Designing a helical minibinder for a Streptomyces DUF4232 protein

A phenylalanine on a strand, close to two acidic side chains, marked this site on the DUF4232 domain-containing protein from Streptomyces. Structures and outcomes alike came from computer prediction, and nothing was measured.

Target: TTEGRGRPPCRPANHLAKITEAPHSAGHHHYRVTLTAPRGYASCTLAGSPVDVRFSRDGKDSGLRAGRYGKQGHKVVLKYGHPVHFDIQVPTDARQVRADEVGFTLRAPGGEIPGTSFADGKLRVARGTLVGPVRAG

Starting design, 67 residues: LEEVFFEIDEVIIEMEKSGFKSLARQMHEMQRKLLELFMENPEKEEKVKEMARKLLEYAKEELKKRQ

Modelled complex:
Amino acid sequence: TTEGRGRPPCRPANHLAKITEAPHSAGHHHYRVTLTAPRGYASCTLAGSPVDVRFSRDGKDSGLRAGRYGKQGHKVVLKYGHPVHFDIQVPTDARQVRADEVGFTLRAPGGEIPGTSFADGKLRVARGTLVGPVRAG
Amino acid sequence: LEEVFFEIDEVIIEMEKSGFKSLARQMHEMQRKLLELFMENPEKEEKVKEMARKLLEYAKEELKKRQ
């Protein structure tokens, strides 16, 4: 079903994104990127993992890129009071690089959303880093 | 309010397409600061709109200089 006249895709200015650390697991460090909508904005849609994921520190690109994991087709709705998130999984058995920003391209059911989004927060990343699909919460 | 921020998004996208990535990043940082200000202070909506309009005009001028 086409969602063109229902809810628009979430554009970069639909949200402010922040990175926080999440509980560790065996073999991976975990981070969460939470997207929060401003008060009064119309709701918007997202689906799947972001693409073109880049990690930088003090404005300098690390060169590392993330792949994706999980199911890519589930639609979520972002609106005020109902944040959404995606997770970052970082292998612990590879060389870690410090970063303070993640750049990424979000997706909606209709495909990639034009424009780069950024999330702020400290993290350590490595080759083999993966990002998960956007989920409610 | 969101309309002005979306207009800024469109200019930043054009900067990225044109290869002006450092400029686009600077504009995005300024935009994010304004958005955060609004989210922390919703009562300042009109002030934030004024600041966003100025940022939009600045972004358009900077893009024009490079074209």

The binder's first helix lay along the target's Arg11 to Asn14, Tyr41 and the Pro114 to Thr116 loop. Its second faced the target's Leu16, Pro38, Glu101, Phe118 and Asp120.

Step 1 introduced E36R/F38Y. Predicted affinity improved, and both changes were kept. The binder's Arg36 still packed on the target's Leu16 but switched salt-bridge partners from Lys18 to Asp120. The new tyrosine stayed against the target's Pro38 and added a hydrogen bond to its Arg39 backbone, something phenylalanine's ring cannot offer.

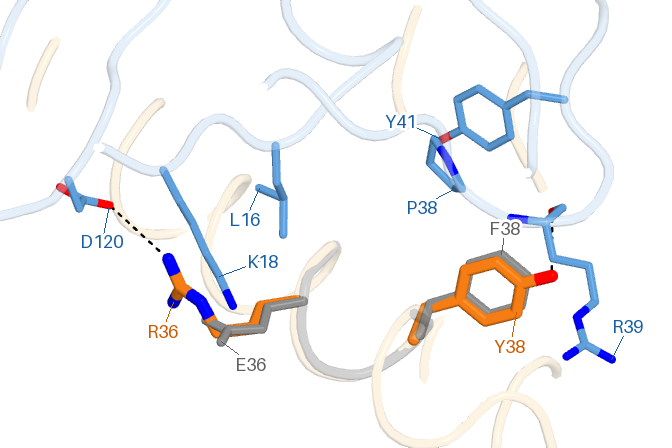
E36R/F38Y near the target's Leu16, Pro38, Arg39 and Asp120, with old side chains gray, new ones orange and target residues blue. These views use one predicted model apiece and draw its polar contacts as dashes; the text follows the consensus of the predictions, so the two can differ.

In step 2, the modelled E2Q/E10D variant seemed a stronger binder than the best design so far and replaced it. Gln2 preserved the glutamate's contacts with the target's Tyr41 and Ala42 backbone. Asp10 formed a salt bridge with the target's Arg11, which Glu10 had by then only grazed.

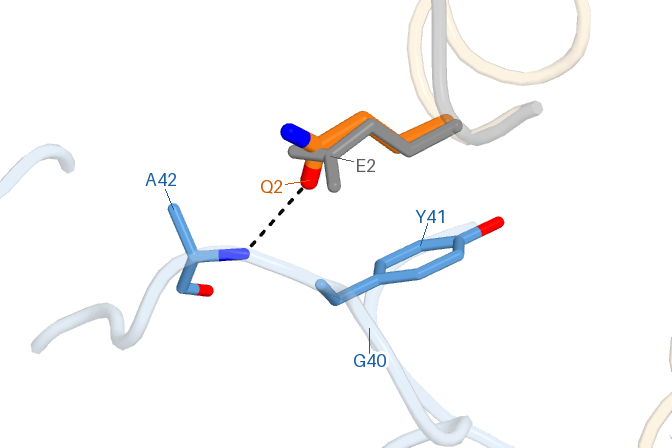
E2Q beside the target's Gly40, Tyr41 and Ala42.

By the model's reckoning, step 3's F6I/M39A bound far more weakly than the best design so far. The binder's Phe6 had covered the target's Arg11, Ala13, Asn14 and Tyr41, and Met39 its Leu16, Thr36 and Pro38. The smaller replacements hardly reached the surface, probably leaving both patches underfilled.

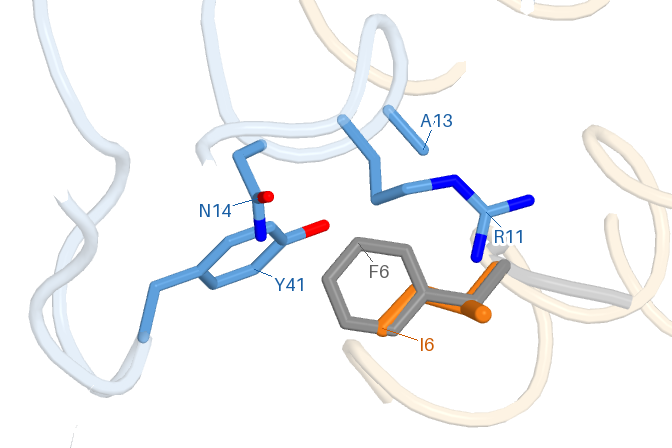
F6I beside the target's Arg11, Ala13, Asn14 and Tyr41.

Step 4 brought F6W/R25A, and predicted affinity fell. Tryptophan reached the target's Pro8 and hydrogen-bonded to Asn14, but left Ala13 and Tyr41. Alanine gave up the arginine's hydrogen bond to the target's Ser56 and salt bridge with Glu101.

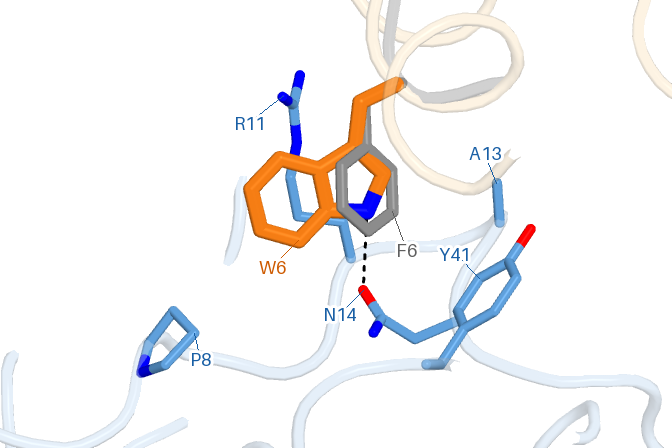
F6W among the target's Pro8, Arg11, Ala13 and Asn14.

Step 5's D9N/R25Y/H28Y/L35M, modelled on the target, appeared to bind more strongly and became the best design so far. Tyr25 traded a salt bridge for a hydrogen bond to the target's Glu101 and packed on Phe118. Tyr28 kept histidine's contacts with the target's Phe118 and Thr116 backbone while spreading onto Pro12 and Gly115. Met35 exchanged the target's Pro38 for His15, and Asn9 behaved like the aspartate. Broader aromatic packing plausibly helped, though no change was tested alone.

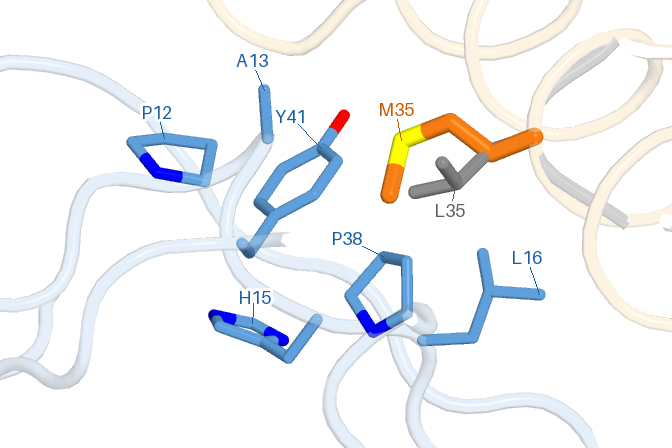
L35M near the target's Ala13, His15, Leu16 and Pro38.

The model rated step 6's Q2R/N9E/D10E/M35L a weaker binder than the best design so far. Both glutamates paired with the target's Arg11, but Arg2 lost the hydrogen bond to its Ala42, and Leu35 left its Ala13 and His15 for Pro38. The extra salt bridge apparently did not compensate.

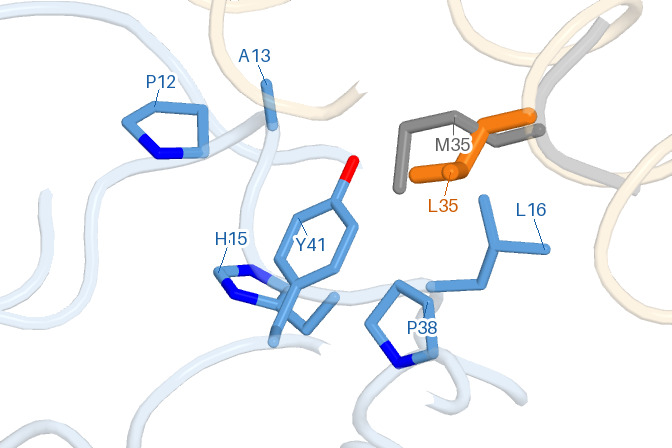
M35L near the target's Ala13, His15, Leu16 and Pro38.

Step 7 tried Q2Y/D10W/Y25P/Q31Y. Predicted affinity dropped sharply, and the binder could not be placed reliably. Tryptophan removed the charge that paired with the target's Arg11, and proline may have disturbed the second helix, but the cause remained uncertain.

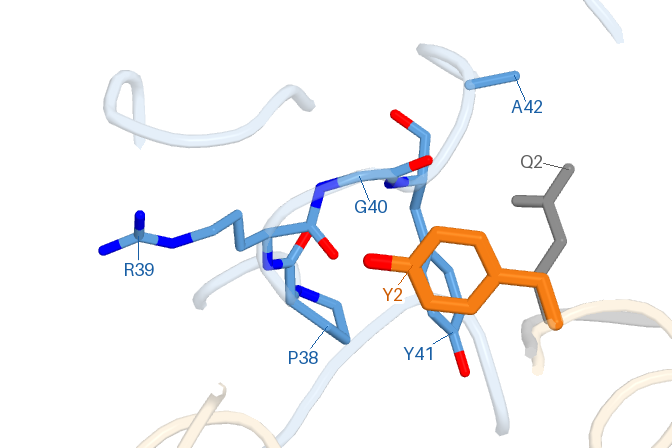
Q2Y, overlaid on the earlier design's pose, near the target's Tyr41 and Ala42.

Modelled in the complex, step 8's F5L/M39Q looked like a weaker binder. Leu5 gained packing on the target's Tyr41, whereas Gln39 held only its Leu16, losing Thr36 and Pro38. A polar amide probably suited that largely nonpolar patch less than methionine did.

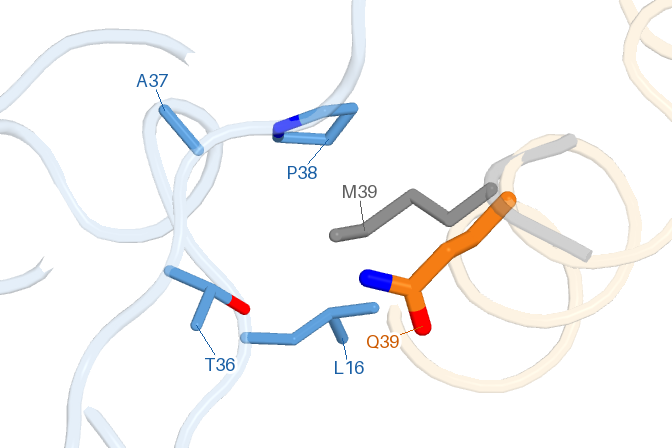
M39Q facing the target's Leu16, Thr36 and Pro38.

In step 9, the model judged F6Y/Y28L/M35T/M39L a far weaker binder. Leu28 retained only the target's Phe118, losing the tyrosine's wider packing and hydrogen bond, and the short Thr35 merely brushed the surface. Tyr6 hydrogen-bonded to the target's Asn14 and Leu39 kept all of methionine's partners, so positions 28 and 35 seemed the likelier causes.

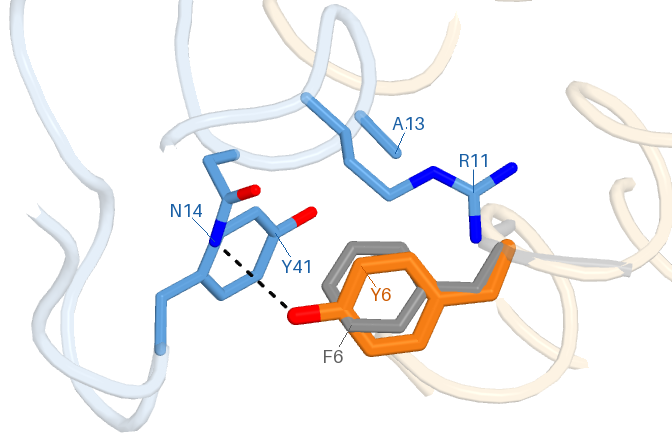
F6Y beside the target's Arg11, Ala13 and Asn14.

Step 10 introduced Q2R/Y25E/R32N/Y38R. Expected affinity fell steeply, with no dependable binding arrangement. The changes removed two packing tyrosines and the binder's Arg32, which had lain on the target's Leu16 and Phe118 while pairing with Glu101. An acid at position 25 might also have repelled that glutamate.

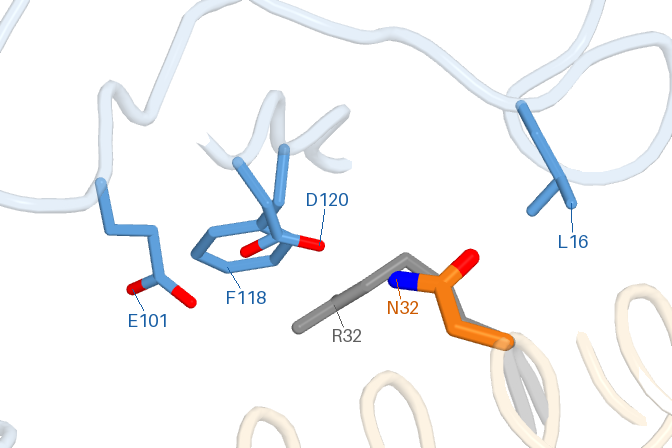
R32N, overlaid on the earlier design's pose, near the target's Leu16, Glu101 and Phe118.

Step 11's modelled F6M/E16H/R32W/R36V variant seemed a much weaker binder. Trp32 packed from the target's Phe118 to Asp120 and hydrogen-bonded to the backbone, but could not replace the salt bridge with Glu101. Met6 lost the target's Asn14, His16 lost the hydrogen bond to its Thr116, and Val36 scarcely reached its Leu16.

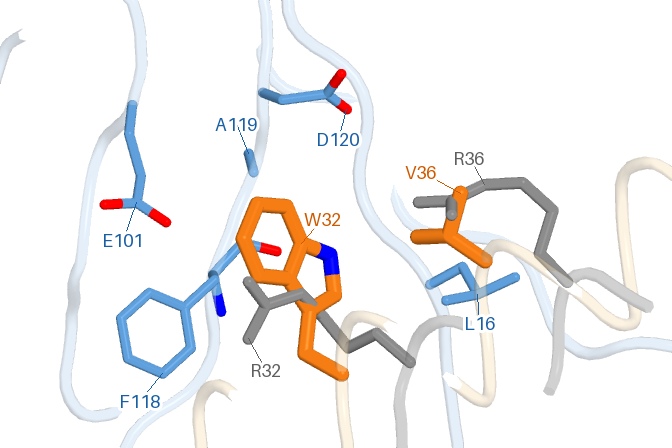
R32W/R36V near the target's Leu16, Glu101, Phe118 and Asp120.

By the model's estimate, Q2E/F6E/M35V/M39Y in step 12 bound far more weakly, and its position on the target was unresolved. Glu2 had been tolerated earlier, so replacing the binder's Phe6 and both interface methionines was the more plausible explanation.

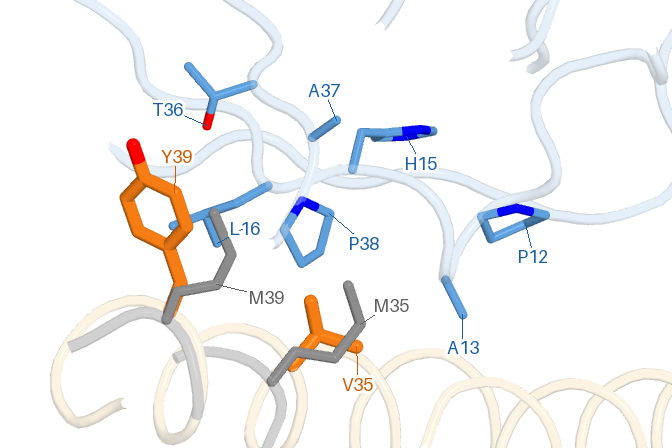
M35V/M39Y near the target's His15, Leu16, Thr36 and Pro38.

Step 13 made I13P/E16M/R32K/M39R. Predicted affinity worsened greatly, again without a trustworthy placement. Proline, which lacks the backbone NH that helices use, replaced the isoleucine resting on the target's Pro114 and Gly115. Arginine brought charge to a mostly nonpolar patch. Either could have contributed.

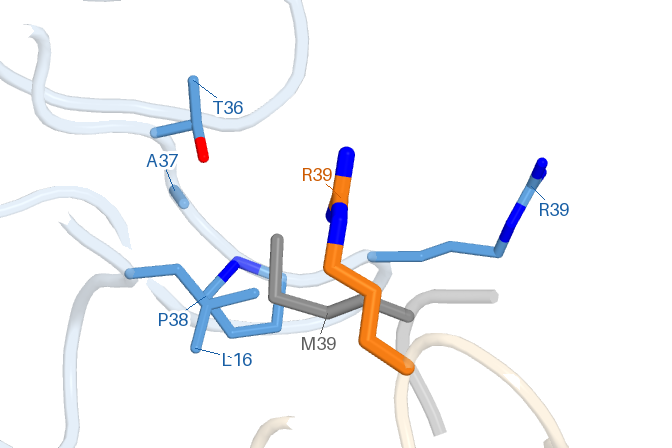
M39R near the target's Leu16, Thr36, Pro38 and Arg39.

Step 14's F5L/F6K, modelled with the target, appeared a much weaker binder. Position 5 stayed marginal, while Lys6 shed the ring's packing and only skimmed the target's Arg11, a like charge. The binder's Tyr25 also lost the target's Glu101, so the damage may not have been purely local.

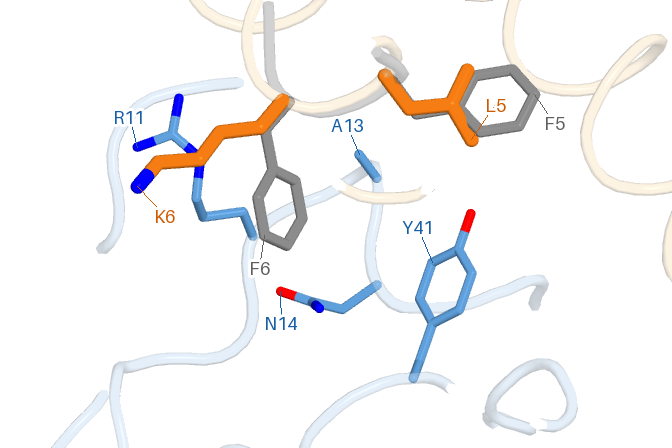
F5L/F6K near the target's Arg11, Ala13, Asn14 and Tyr41.

The model put step 15's I13V/Y25R below the best design so far in affinity. The smaller valine kept the target's Pro114 but lost Gly115. Arg25 restored the salt bridge with the target's Glu101 at the expense of packing on it and Phe118.

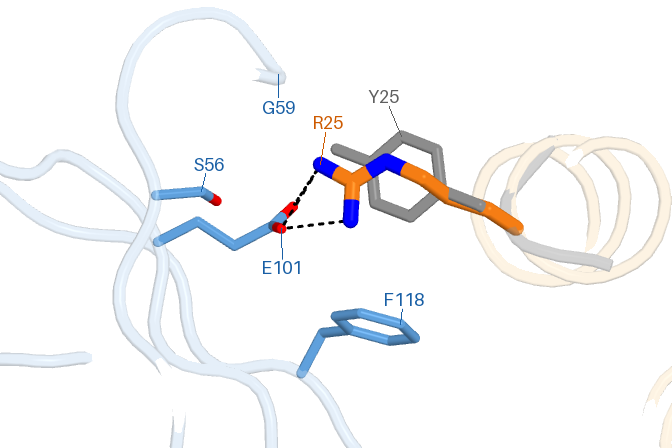
Y25R near the target's Glu101 and Phe118.

Step 16 tried Y25G/R32V, and computed affinity declined sharply. Glycine made no lasting contact, and valine only grazed the target's Leu16 and Asp120. Both side chains that had engaged the target's Glu101, each also covering Phe118, were gone.

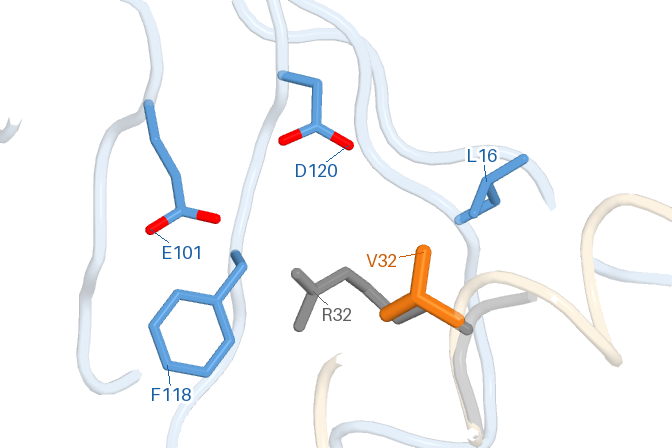
R32V near the target's Leu16, Glu101, Phe118 and Asp120.

In step 17, the modelled E16R/Y25M variant seemed a far weaker binder. Arg16 lost the glutamate's hydrogen bond to the target's Thr116. Met25 still packed on the target's Phe118 but left Glu101, which now had the binder's Glu29 close by, a possible source of repulsion.

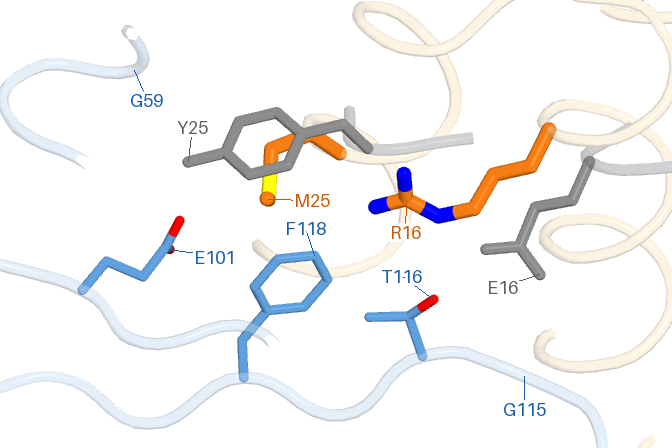
E16R/Y25M near the target's Glu101, Thr116 and Phe118.

The best design overall came from step 5 and carried E2Q/D9N/E10D/R25Y/H28Y/L35M/E36R/F38Y. It was predicted to bind far better than the start, with a confidently modelled interface.

Final design: LQEVFFEINDVIIEMEKSGFKSLAYQMYEMQRKLMRLYMENPEKEEKVKEMARKLLEYAKEELKKRQ

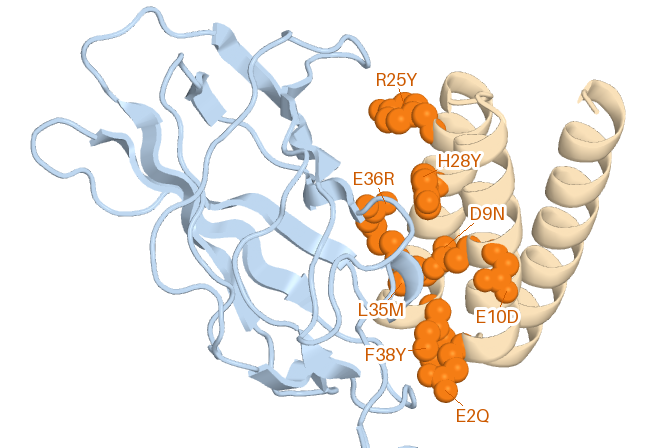
The final complex, with the target pale blue, the binder pale orange and side chains that differ from the start as orange spheres.

Although changes always came in groups, the predictions favored surrounding the target's Phe118 with large side chains that also made polar contacts: binder Tyr25 and Arg32 engaging Glu101, and Tyr28 bonding to the Thr116 backbone. Around the target's Leu16 and Pro38, they favored methionines at binder positions 35 and 39, with Arg36 and Tyr38 alongside. On the first helix, they favored Phe6 against the target's Arg11, Ala13 and Asn14, Ile13 on its Pro114 and Gly115, and Asp10 opposite its Arg11. Polar Gln2, Asn9 and Glu16 supplied hydrogen bonds to the target's Ala42, Ala13 and Thr116, respectively.

The predictions disfavored variants that replaced the binder's Phe6 or Arg32, shortened its packing side chains, put polar or charged groups at position 39, or placed proline in either helix. Variants that gained a salt bridge while giving up packing also fared worse.